# Mutating a nanobody against a lipid A phosphoethanolamine transferase

The target was lipid A phosphoethanolamine transferase from an unclassified Flavobacterium, possibly a single domain of it.

Target sequence: MALILIIYRRYLWFSSLEYQSSFAGSNNRNTINTTLYENLLLRYFGKNWIGADIAFRYNATLDGFQNNSYLEFGRKFTPNNMFYIHPSVAFGGQKAYNYGIEVGILTLF

Starting nanobody, numbered sequentially along the chain: QVQLQESGGGLVQAGGSLRLSCAASGRTDNTKLTAWFRQTPGKEREFVAAISRSGGSTLYADSVKGRLTISRGNAKNTVSLQMNVLKPDDTAVYYCAAMWRIYAYVTFYWGQGTQVTVSS

Computed backbone of the complex, before any changes:
């Protein structure tokens, strides 16, 4: 497992390599065996942020890659509420989608 | 959103050891890693160590490698920093921080800090 966190001025780079598994009990054979390698680069501009992420995900159960990448722009319009736009693309032999755009509001409680 | 409480600071002679602890409460589900930082008066906070949410990945500043060990406690959202072979240069206020993340948005929640003083 690997971890990188670098914060410099208004930039953040986060990288991780994780293995995700569910254990099946004696009565459940639905196993998740996924290796995820992810990189996030983020820059802040006052109340705004822009980020780019790329994730490589190998699903051992499906024997294939479910990768994706996204860009994100967002803005805090109150201390606890923010707007974002999140276009993404997927790639890999076992991808679950081609592309998408999510727009929404996040509220921090 | 996430509350952090440090404990375990104090006064110790050079070459000695301390174990710092950080207990997290609140909305910890989006916490991706927990880190320790330290700060001396008049300087910016310095990264010390980080541990992933799963506990499987750790990261250390070069200045503390081999002397400090970050680890997760049990399932109580607790992170510890074992500090060995302490030097006067390790004197600082030590802060626990949680990296909270949703999509690309990242923010840090901070504890109040615990003083570590290493005397000659």
């Amino acid at each position: 497992m690997a971890l990188i966190l670098i914060i410099y001025r208004r930039y953040l780079w986060f990288s991780s390599l994780e293995y995700q598994s569910s254990f099946a009990g004696s009565n459940n054979r639905n196993t998740i065996n996924t290796t995820l390698y992810e990189n996030l680069l983020l820059r802040y501009f006052g109340k705004n942020w822009i980020g780019a992420d790329i994730a490589f995900r190998y699903n051992a159960t499906l024997d294939g890659f479910q990768n994706n990448s996204y860009l994100e722009f967002g803005r805090k319009f109150t201390p606890n509420n923010m707007f974002y736009i999140h276009p993404s693309v997927a790639f890999g032999g076992q991808k679950a989608y081609n592309y998408g755009i999510e727009v929404g509001i996040l509220t921090l409680f | 959103q996430v509350q952090l409480q440090e404990s375990g600071g104090g006064l110790v002679q050079a070459g000695g050891s301390l174990r710092l602890s950080c207990a997290a409460s609140g909305r910890t589900d989006n916490t991706k890693l927990t880190a320790w930082f330290r700060q001396t008066p008049g300087k910016e906070r310095e990264f010390v160590a980080a541990i992933s949410r799963s506990g499987g990945s750790t990261l250390y500043a070069d200045s503390v490698k081999g002397r400090l060990t970050i680890s997760r406690g049990n399932a109580k959202n607790t992170v510890s920093l074992q500090m060995n072979v302490l030097k006067p240069d390790d004197t600082a206020v030590y802060y626990c921080a949680a990296m909270w993340r949703i999509y690309a948005y990242v923010t840090f929640y901070w504890g109040q800090g615990t003083q570590v003083t290493v005397s000659s």

All structures and effects on binding were computed, and none was measured.

## Tyrosine 103 to serine

In the starting nanobody, the first parent, CDR3 residue Tyr103 lay against target Tyr84, His86 and Glu102, hydrogen-bonding to Glu102 and, through its backbone, to Tyr70. With serine there, the mutant was predicted to hold the target more loosely than the parent. Serine found hydrogen bonds to target Glu72 and His86, but these apparently could not replace the ring's packing and the lost bonds to Glu102 and Tyr70.

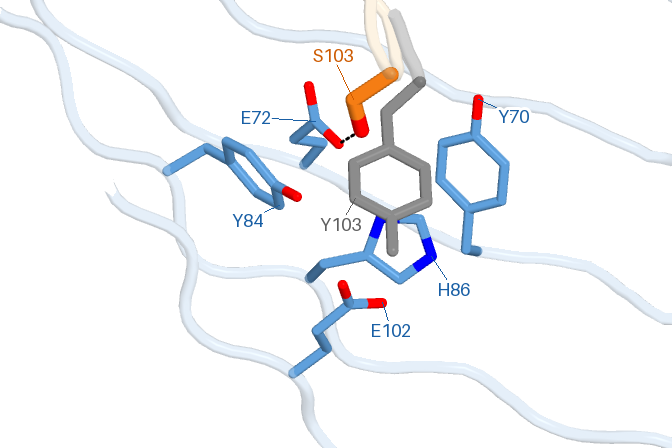
Tyrosine 103 (gray) to serine (orange), with target Tyr70, Glu72, Tyr84, His86 and Glu102 in blue. Each close-up shows one of several predicted models, with close polar atoms joined by dashes; the text follows the consensus of the predictions, so the two can differ.

## Valine 106 to asparagine

Val106 in CDR3 rested on target Leu12 and Leu42, its backbone bonded to Tyr44. With asparagine, predicted binding appeared greatly diminished. No reliable pose emerged, probably because a polar amide is costly to bury against leucines.

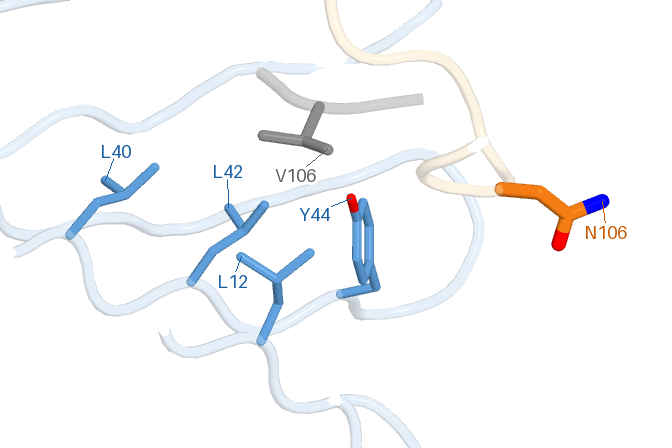
Valine 106 to asparagine, overlaid on the parent's pose beside target Leu12, Leu40, Leu42 and Tyr44.

## Glycine 56 to threonine, serine 57 to aspartate, tyrosine 103 to phenylalanine

In CDR2, Gly56 grazed target Met1, while Ser57 touched Met1 and Leu3 and bonded to the Ala2 backbone. Binder Tyr103 still bonded to target Glu102. The combination was computed to be unfavorable. Thr56 made no lasting contact, Asp57 kept only target Met1, and Phe103 retained ring packing but lacked the hydroxyl for Glu102. Any of these could have contributed.

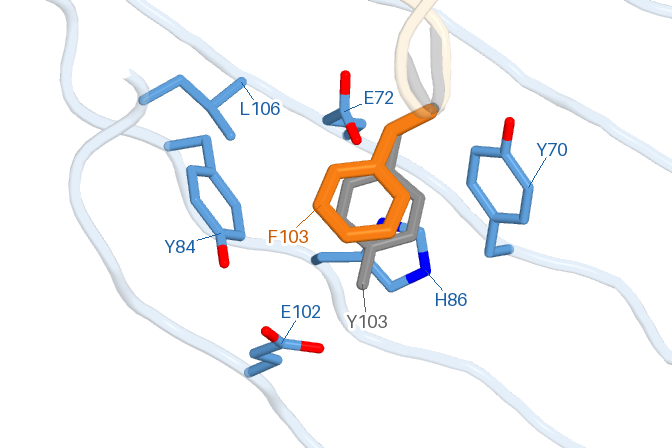
Tyrosine 103 to phenylalanine, with target Tyr70, Glu72, Tyr84, His86, Glu102 and Leu106.

## Tyrosine 105 to tryptophan

Tyr105 in CDR3 leaned on target Trp49 and Met82, with a backbone bond to Glu72. The tryptophan mutant was predicted to hold on about as tightly as the parent, which was retained. The indole kept those contacts and reached target Leu108, suggesting room for a larger ring but little reward for one.

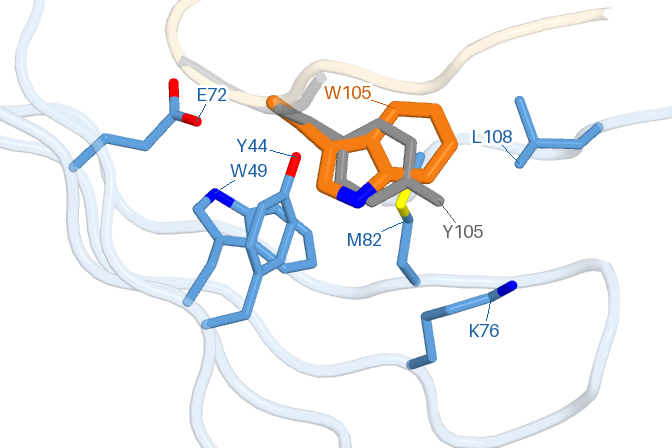
Tyrosine 105 to tryptophan, among target Tyr44, Trp49, Glu72, Lys76, Met82 and Leu108.

## Serine 57 to alanine

Binder Ser57 sat against target Met1 and Leu3, hydrogen-bonded to the Ala2 backbone. With alanine, modelled binding appeared enhanced, and this mutant became the parent. Ala57 gave up the bond and nestled against target Met1, Ala2 and Leu3. A methyl group probably suited this largely nonpolar spot better than a hydroxyl, which must shed water to bind.

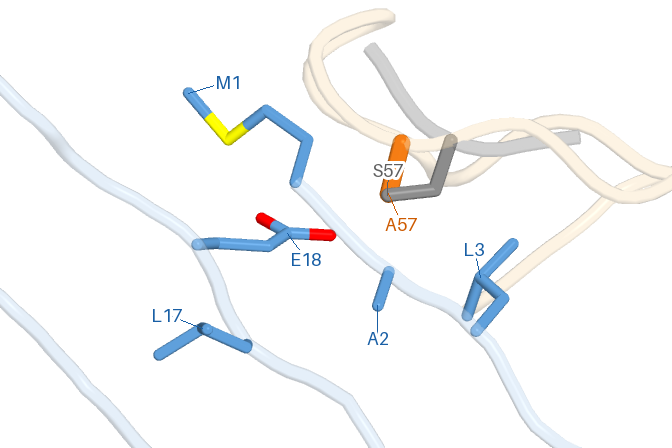
Serine 57 to alanine, beside target Met1, Ala2, Leu3, Leu17 and Glu18.

## Arginine 101 to phenylalanine, tyrosine 103 to asparagine, tyrosine 105 to tryptophan

Arg101 in CDR3 formed salt bridges with target Glu38 and Asp53, touched Leu40 and bonded to Tyr70. The two binder tyrosines lay on target Tyr84 and His86, and on Trp49 and Met82, respectively. Together the mutations were predicted to be strongly unfavorable. Phe101 held no stable contact, Asn103 reached only target Glu72, and Trp105 stayed packed. Since tryptophan alone had been neutral, the losses at 101 and 103 were the likelier causes.

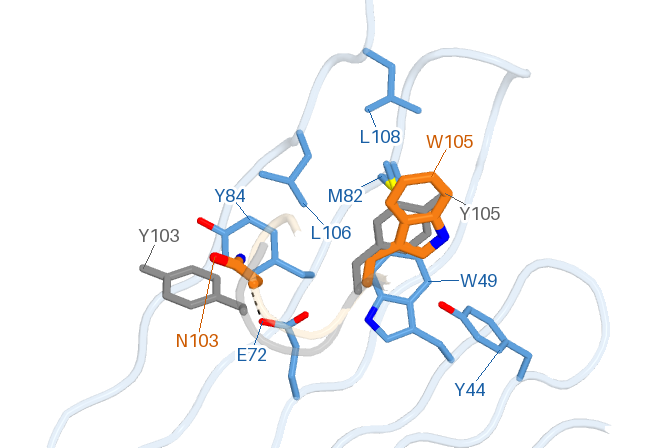
Tyrosine 105 to tryptophan and tyrosine 103 to asparagine, with target Tyr44, Trp49, Glu72, Met82, Tyr84, Leu106 and Leu108.

## Serine 52 to alanine, glycine 56 to alanine, methionine 99 to threonine

In CDR2, Ser52 hydrogen-bonded to target Glu18 and Gly56 brushed Met1, while Met99 in CDR3 lay on target Phe14. This mutant was predicted to hold on far more loosely than the parent. It could not be placed with confidence. Losing the serine hydroxyl or the methionine's reach might have mattered, but no mutation was isolated.

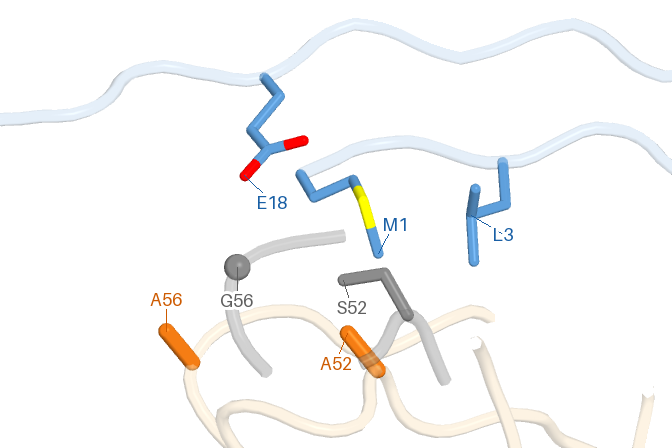
Serine 52 and glycine 56 to alanine, near target Met1, Leu3 and Glu18.

## Glycine 56 to arginine

Binder Gly56 had only skimmed target Met1. In the presence of arginine, computed binding appeared enhanced, and the mutant became the parent. Arg56 lay against target Met1 and hydrogen-bonded to the Tyr19 backbone. Its length probably allowed both, with the aliphatic stem packing and the polar tip reaching the main chain.

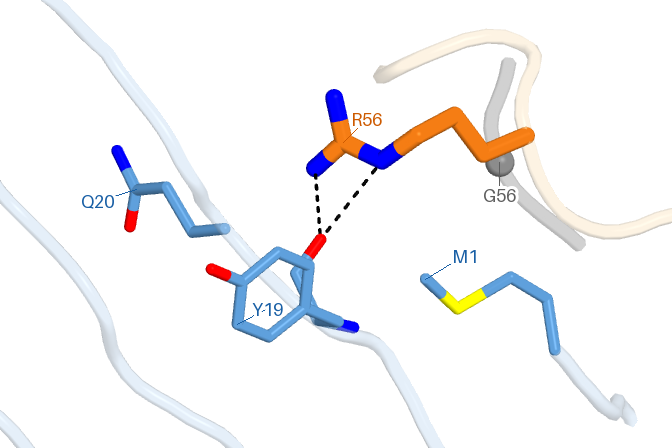
Glycine 56 to arginine, with target Met1, Tyr19 and Gln20.

## Lysine 32 to alanine, leucine 59 to tyrosine, threonine 107 to histidine

Lys32 in CDR1 had no persistent target contact, Leu59 in CDR2 touched target Leu3, and Thr107 in CDR3 scarcely met target Tyr44. The set was predicted to be favorable, and all three were carried forward. Ala32 remained out of contact, Tyr59 stretched along target Leu3, Ile4, Leu5 and Ile6, and His107 met target Leu108. Broader coverage of nonpolar surface may have helped, though no single mutation could be credited.

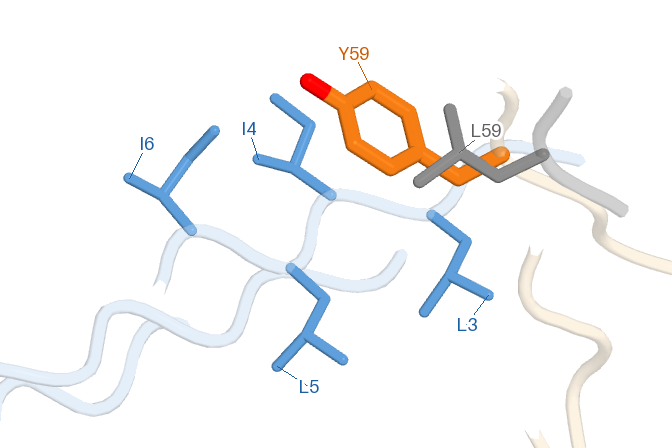
Leucine 59 to tyrosine, along target Leu3, Ile4, Leu5 and Ile6.

## Tyrosine 105 to phenylalanine

Binder Tyr105 now touched target Trp49, Met82, Leu106 and Leu108, its backbone still bonded to Glu72. With phenylalanine, the predicted hold was about as tight as the parent's, and tyrosine stayed. Every contact survived, so the hydroxyl seemed dispensable.

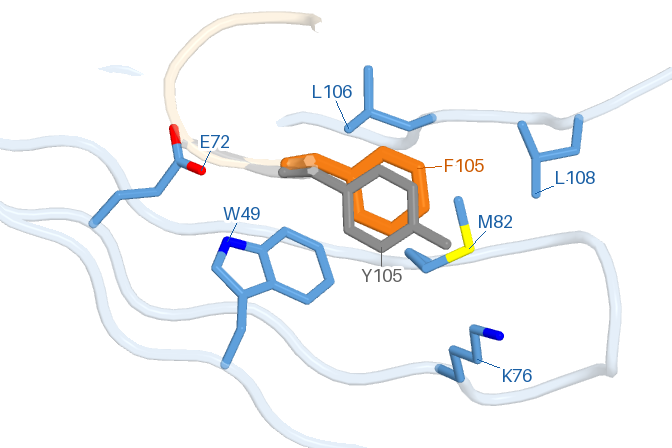
Tyrosine 105 to phenylalanine, among target Trp49, Glu72, Lys76, Met82, Leu106 and Leu108.

## Tyrosine 59 to valine

Binder Tyr59 covered the target strand from Leu3 to Ile6. With valine, modelled binding appeared essentially unaffected, and the parent was kept. Val59 touched only target Leu3, so the ring's extra contacts apparently added little. The earlier gain may therefore have owed more to binder Ala32 or His107.

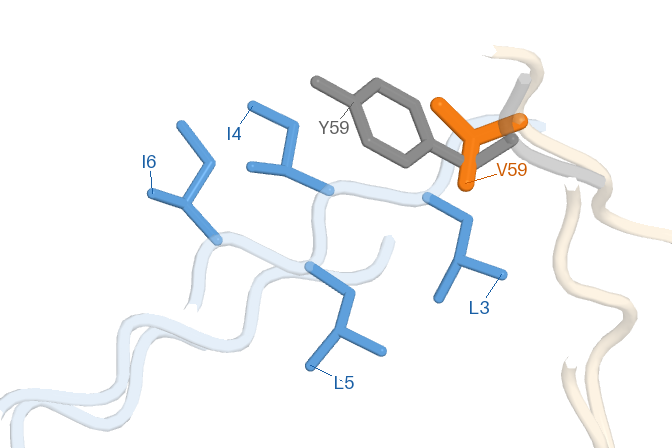
Tyrosine 59 to valine, beside target Leu3, Ile4, Leu5 and Ile6.

## Alanine 57 to leucine, valine 106 to aspartate, tyrosine 109 to arginine

Binder Ala57 touched target Met1, Ala2 and Glu18, and binder Val106 sat on target Leu42, its backbone bonded to Tyr44. Tyr109 in CDR3 grazed target Leu108 and Phe109. The combination was computed to be strongly unfavorable. No dependable pose was found. A charge at 106 was the natural suspect, given the asparagine result, but the other mutations could not be cleared.

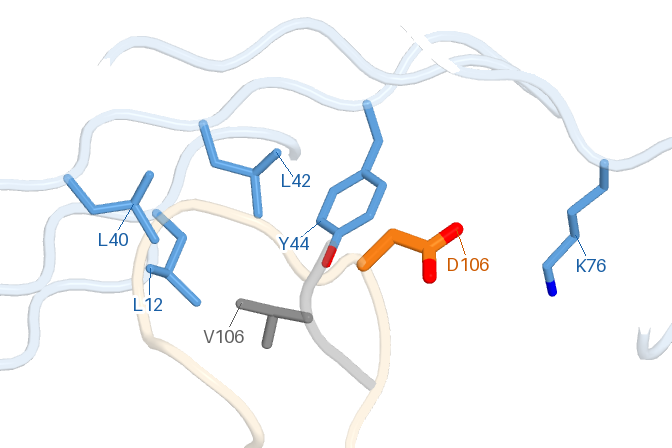
Valine 106 to aspartate, overlaid on the parent's pose near target Leu12, Leu40, Leu42, Tyr44 and Lys76.

## Leucine 33 to valine, arginine 56 to histidine, alanine 57 to leucine

Leu33 in CDR1 lay across target Leu3, Leu5 and Phe14. Binder Arg56 reached target Met1 and Tyr19, and binder Ala57 met target Met1, Ala2 and Glu18. The mutant was predicted to hold on more loosely than the parent. Val33 kept only target Phe14, and His56 lost steady contact. Leu57 added target Leu3, but binder Ser52 lost its bond to target Glu18. Shorter reach at 33 and 56, or crowding at 57, could have been responsible.

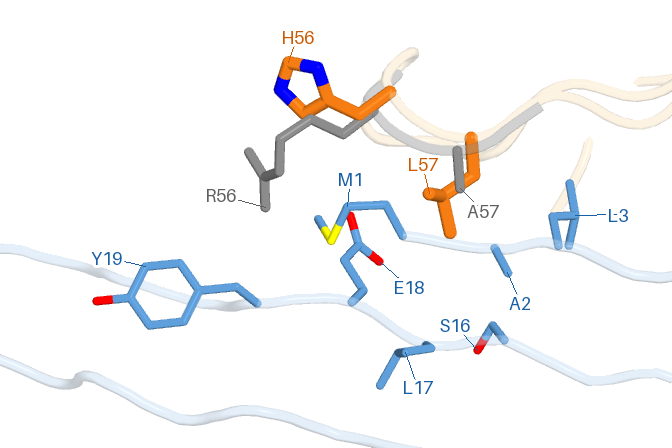
Alanine 57 to leucine and arginine 56 to histidine, with target Met1 to Leu3 and Ser16 to Tyr19.

## Arginine 101 to valine

Binder Arg101 ran past target Phe14 and Leu40, pairing with Glu38 and Asp53 and bonding to Tyr70. With valine, predicted binding appeared sharply diminished. The mutant had no trustworthy pose, most likely because a short, neutral side chain left both carboxylates without their partner.

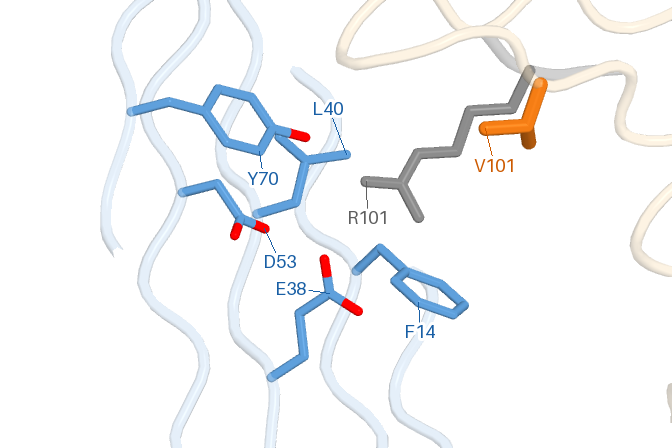
Arginine 101 to valine, with target Phe14, Glu38, Leu40, Asp53 and Tyr70.

## Alanine 104 to proline

Ala104 in CDR3 touched target Glu72 and made backbone hydrogen bonds to Tyr70 and Glu72. Proline was predicted to be strongly unfavorable. The nanobody adopted a different pose, with Pro104 against target Asn68 and Tyr97. Proline lacks an amide hydrogen and restricts the backbone, which probably disrupted the loop's original bonding.

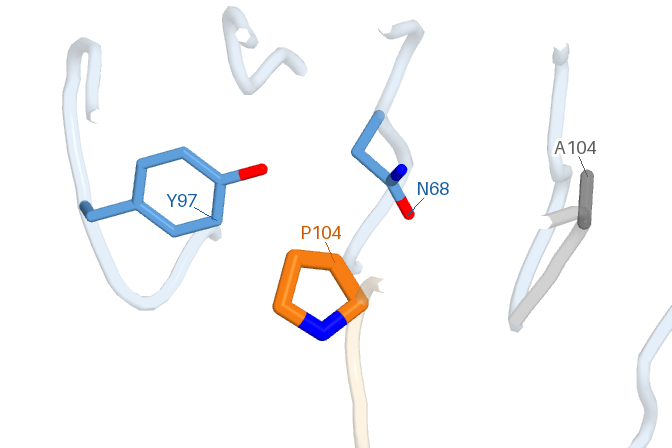
Alanine 104 to proline, with the parent superimposed on the mutant's pose near target Asn68 and Tyr97.

## Arginine 101 to asparagine, phenylalanine 108 to tyrosine, tyrosine 109 to phenylalanine

Binder Arg101 bridged target Glu38 and Asp53, binder Phe108 rested on target Ile7 and Leu12, and binder Tyr109 lightly touched target Leu108 and Phe109. This mutant was predicted to hold on far more loosely than the parent. Its placement was uncertain. Losing the positive charge could have sufficed, as the valine mutant suggested, leaving the effect of the aromatic swaps unknown.

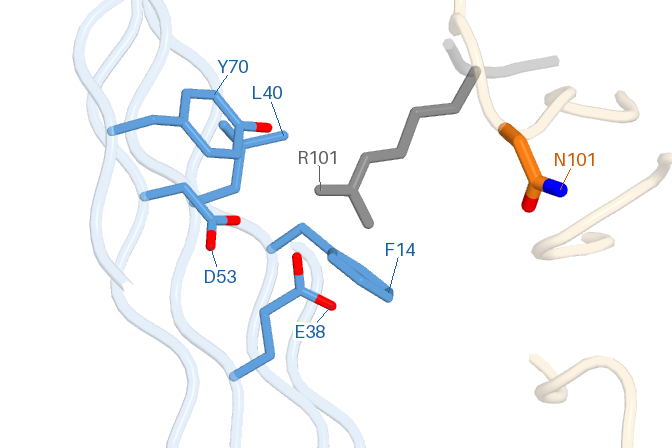
Arginine 101 to asparagine, overlaid on the parent's pose with target Phe14, Glu38, Leu40, Asp53 and Tyr70.

## What the predictions favored

The best design carried lysine 32 to alanine, glycine 56 to arginine, serine 57 to alanine, leucine 59 to tyrosine and threonine 107 to histidine. It was predicted to bind far better than the starting nanobody, with a confidently modelled interface.

Final sequence: QVQLQESGGGLVQAGGSLRLSCAASGRTDNTALTAWFRQTPGKEREFVAAISRSGRATYYADSVKGRLTISRGNAKNTVSLQMNVLKPDDTAVYYCAAMWRIYAYVHFYWGQGTQVTVSS

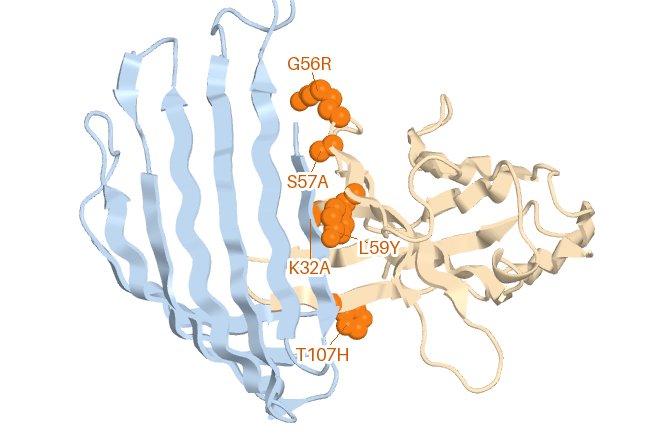
The final complex, with the target pale blue, the binder pale orange and the mutated side chains as orange spheres.

CDR3 carried the core of the interface. The predictions favored arginine at binder position 101, facing target Glu38 and Asp53, and tyrosine at 103, packing on target Tyr84 and His86 and bonding to Glu102. They also favored a backbone at 104 free to hydrogen-bond and a nonpolar side chain at 106 against target Leu42. Binder position 105 accepted every aromatic ring tried.

In CDR2, the predictions favored a long arginine at 56 and a small alanine at 57, both near target Met1, while 59 took tyrosine or valine about equally. Binder Leu33, Ser52, Met99 and Phe108 looked worth keeping, although none was tested alone.

The changes to avoid, by these predictions, were removing the charge at binder position 101, removing the ring at 103, placing proline at 104 and putting a polar or charged group at 106.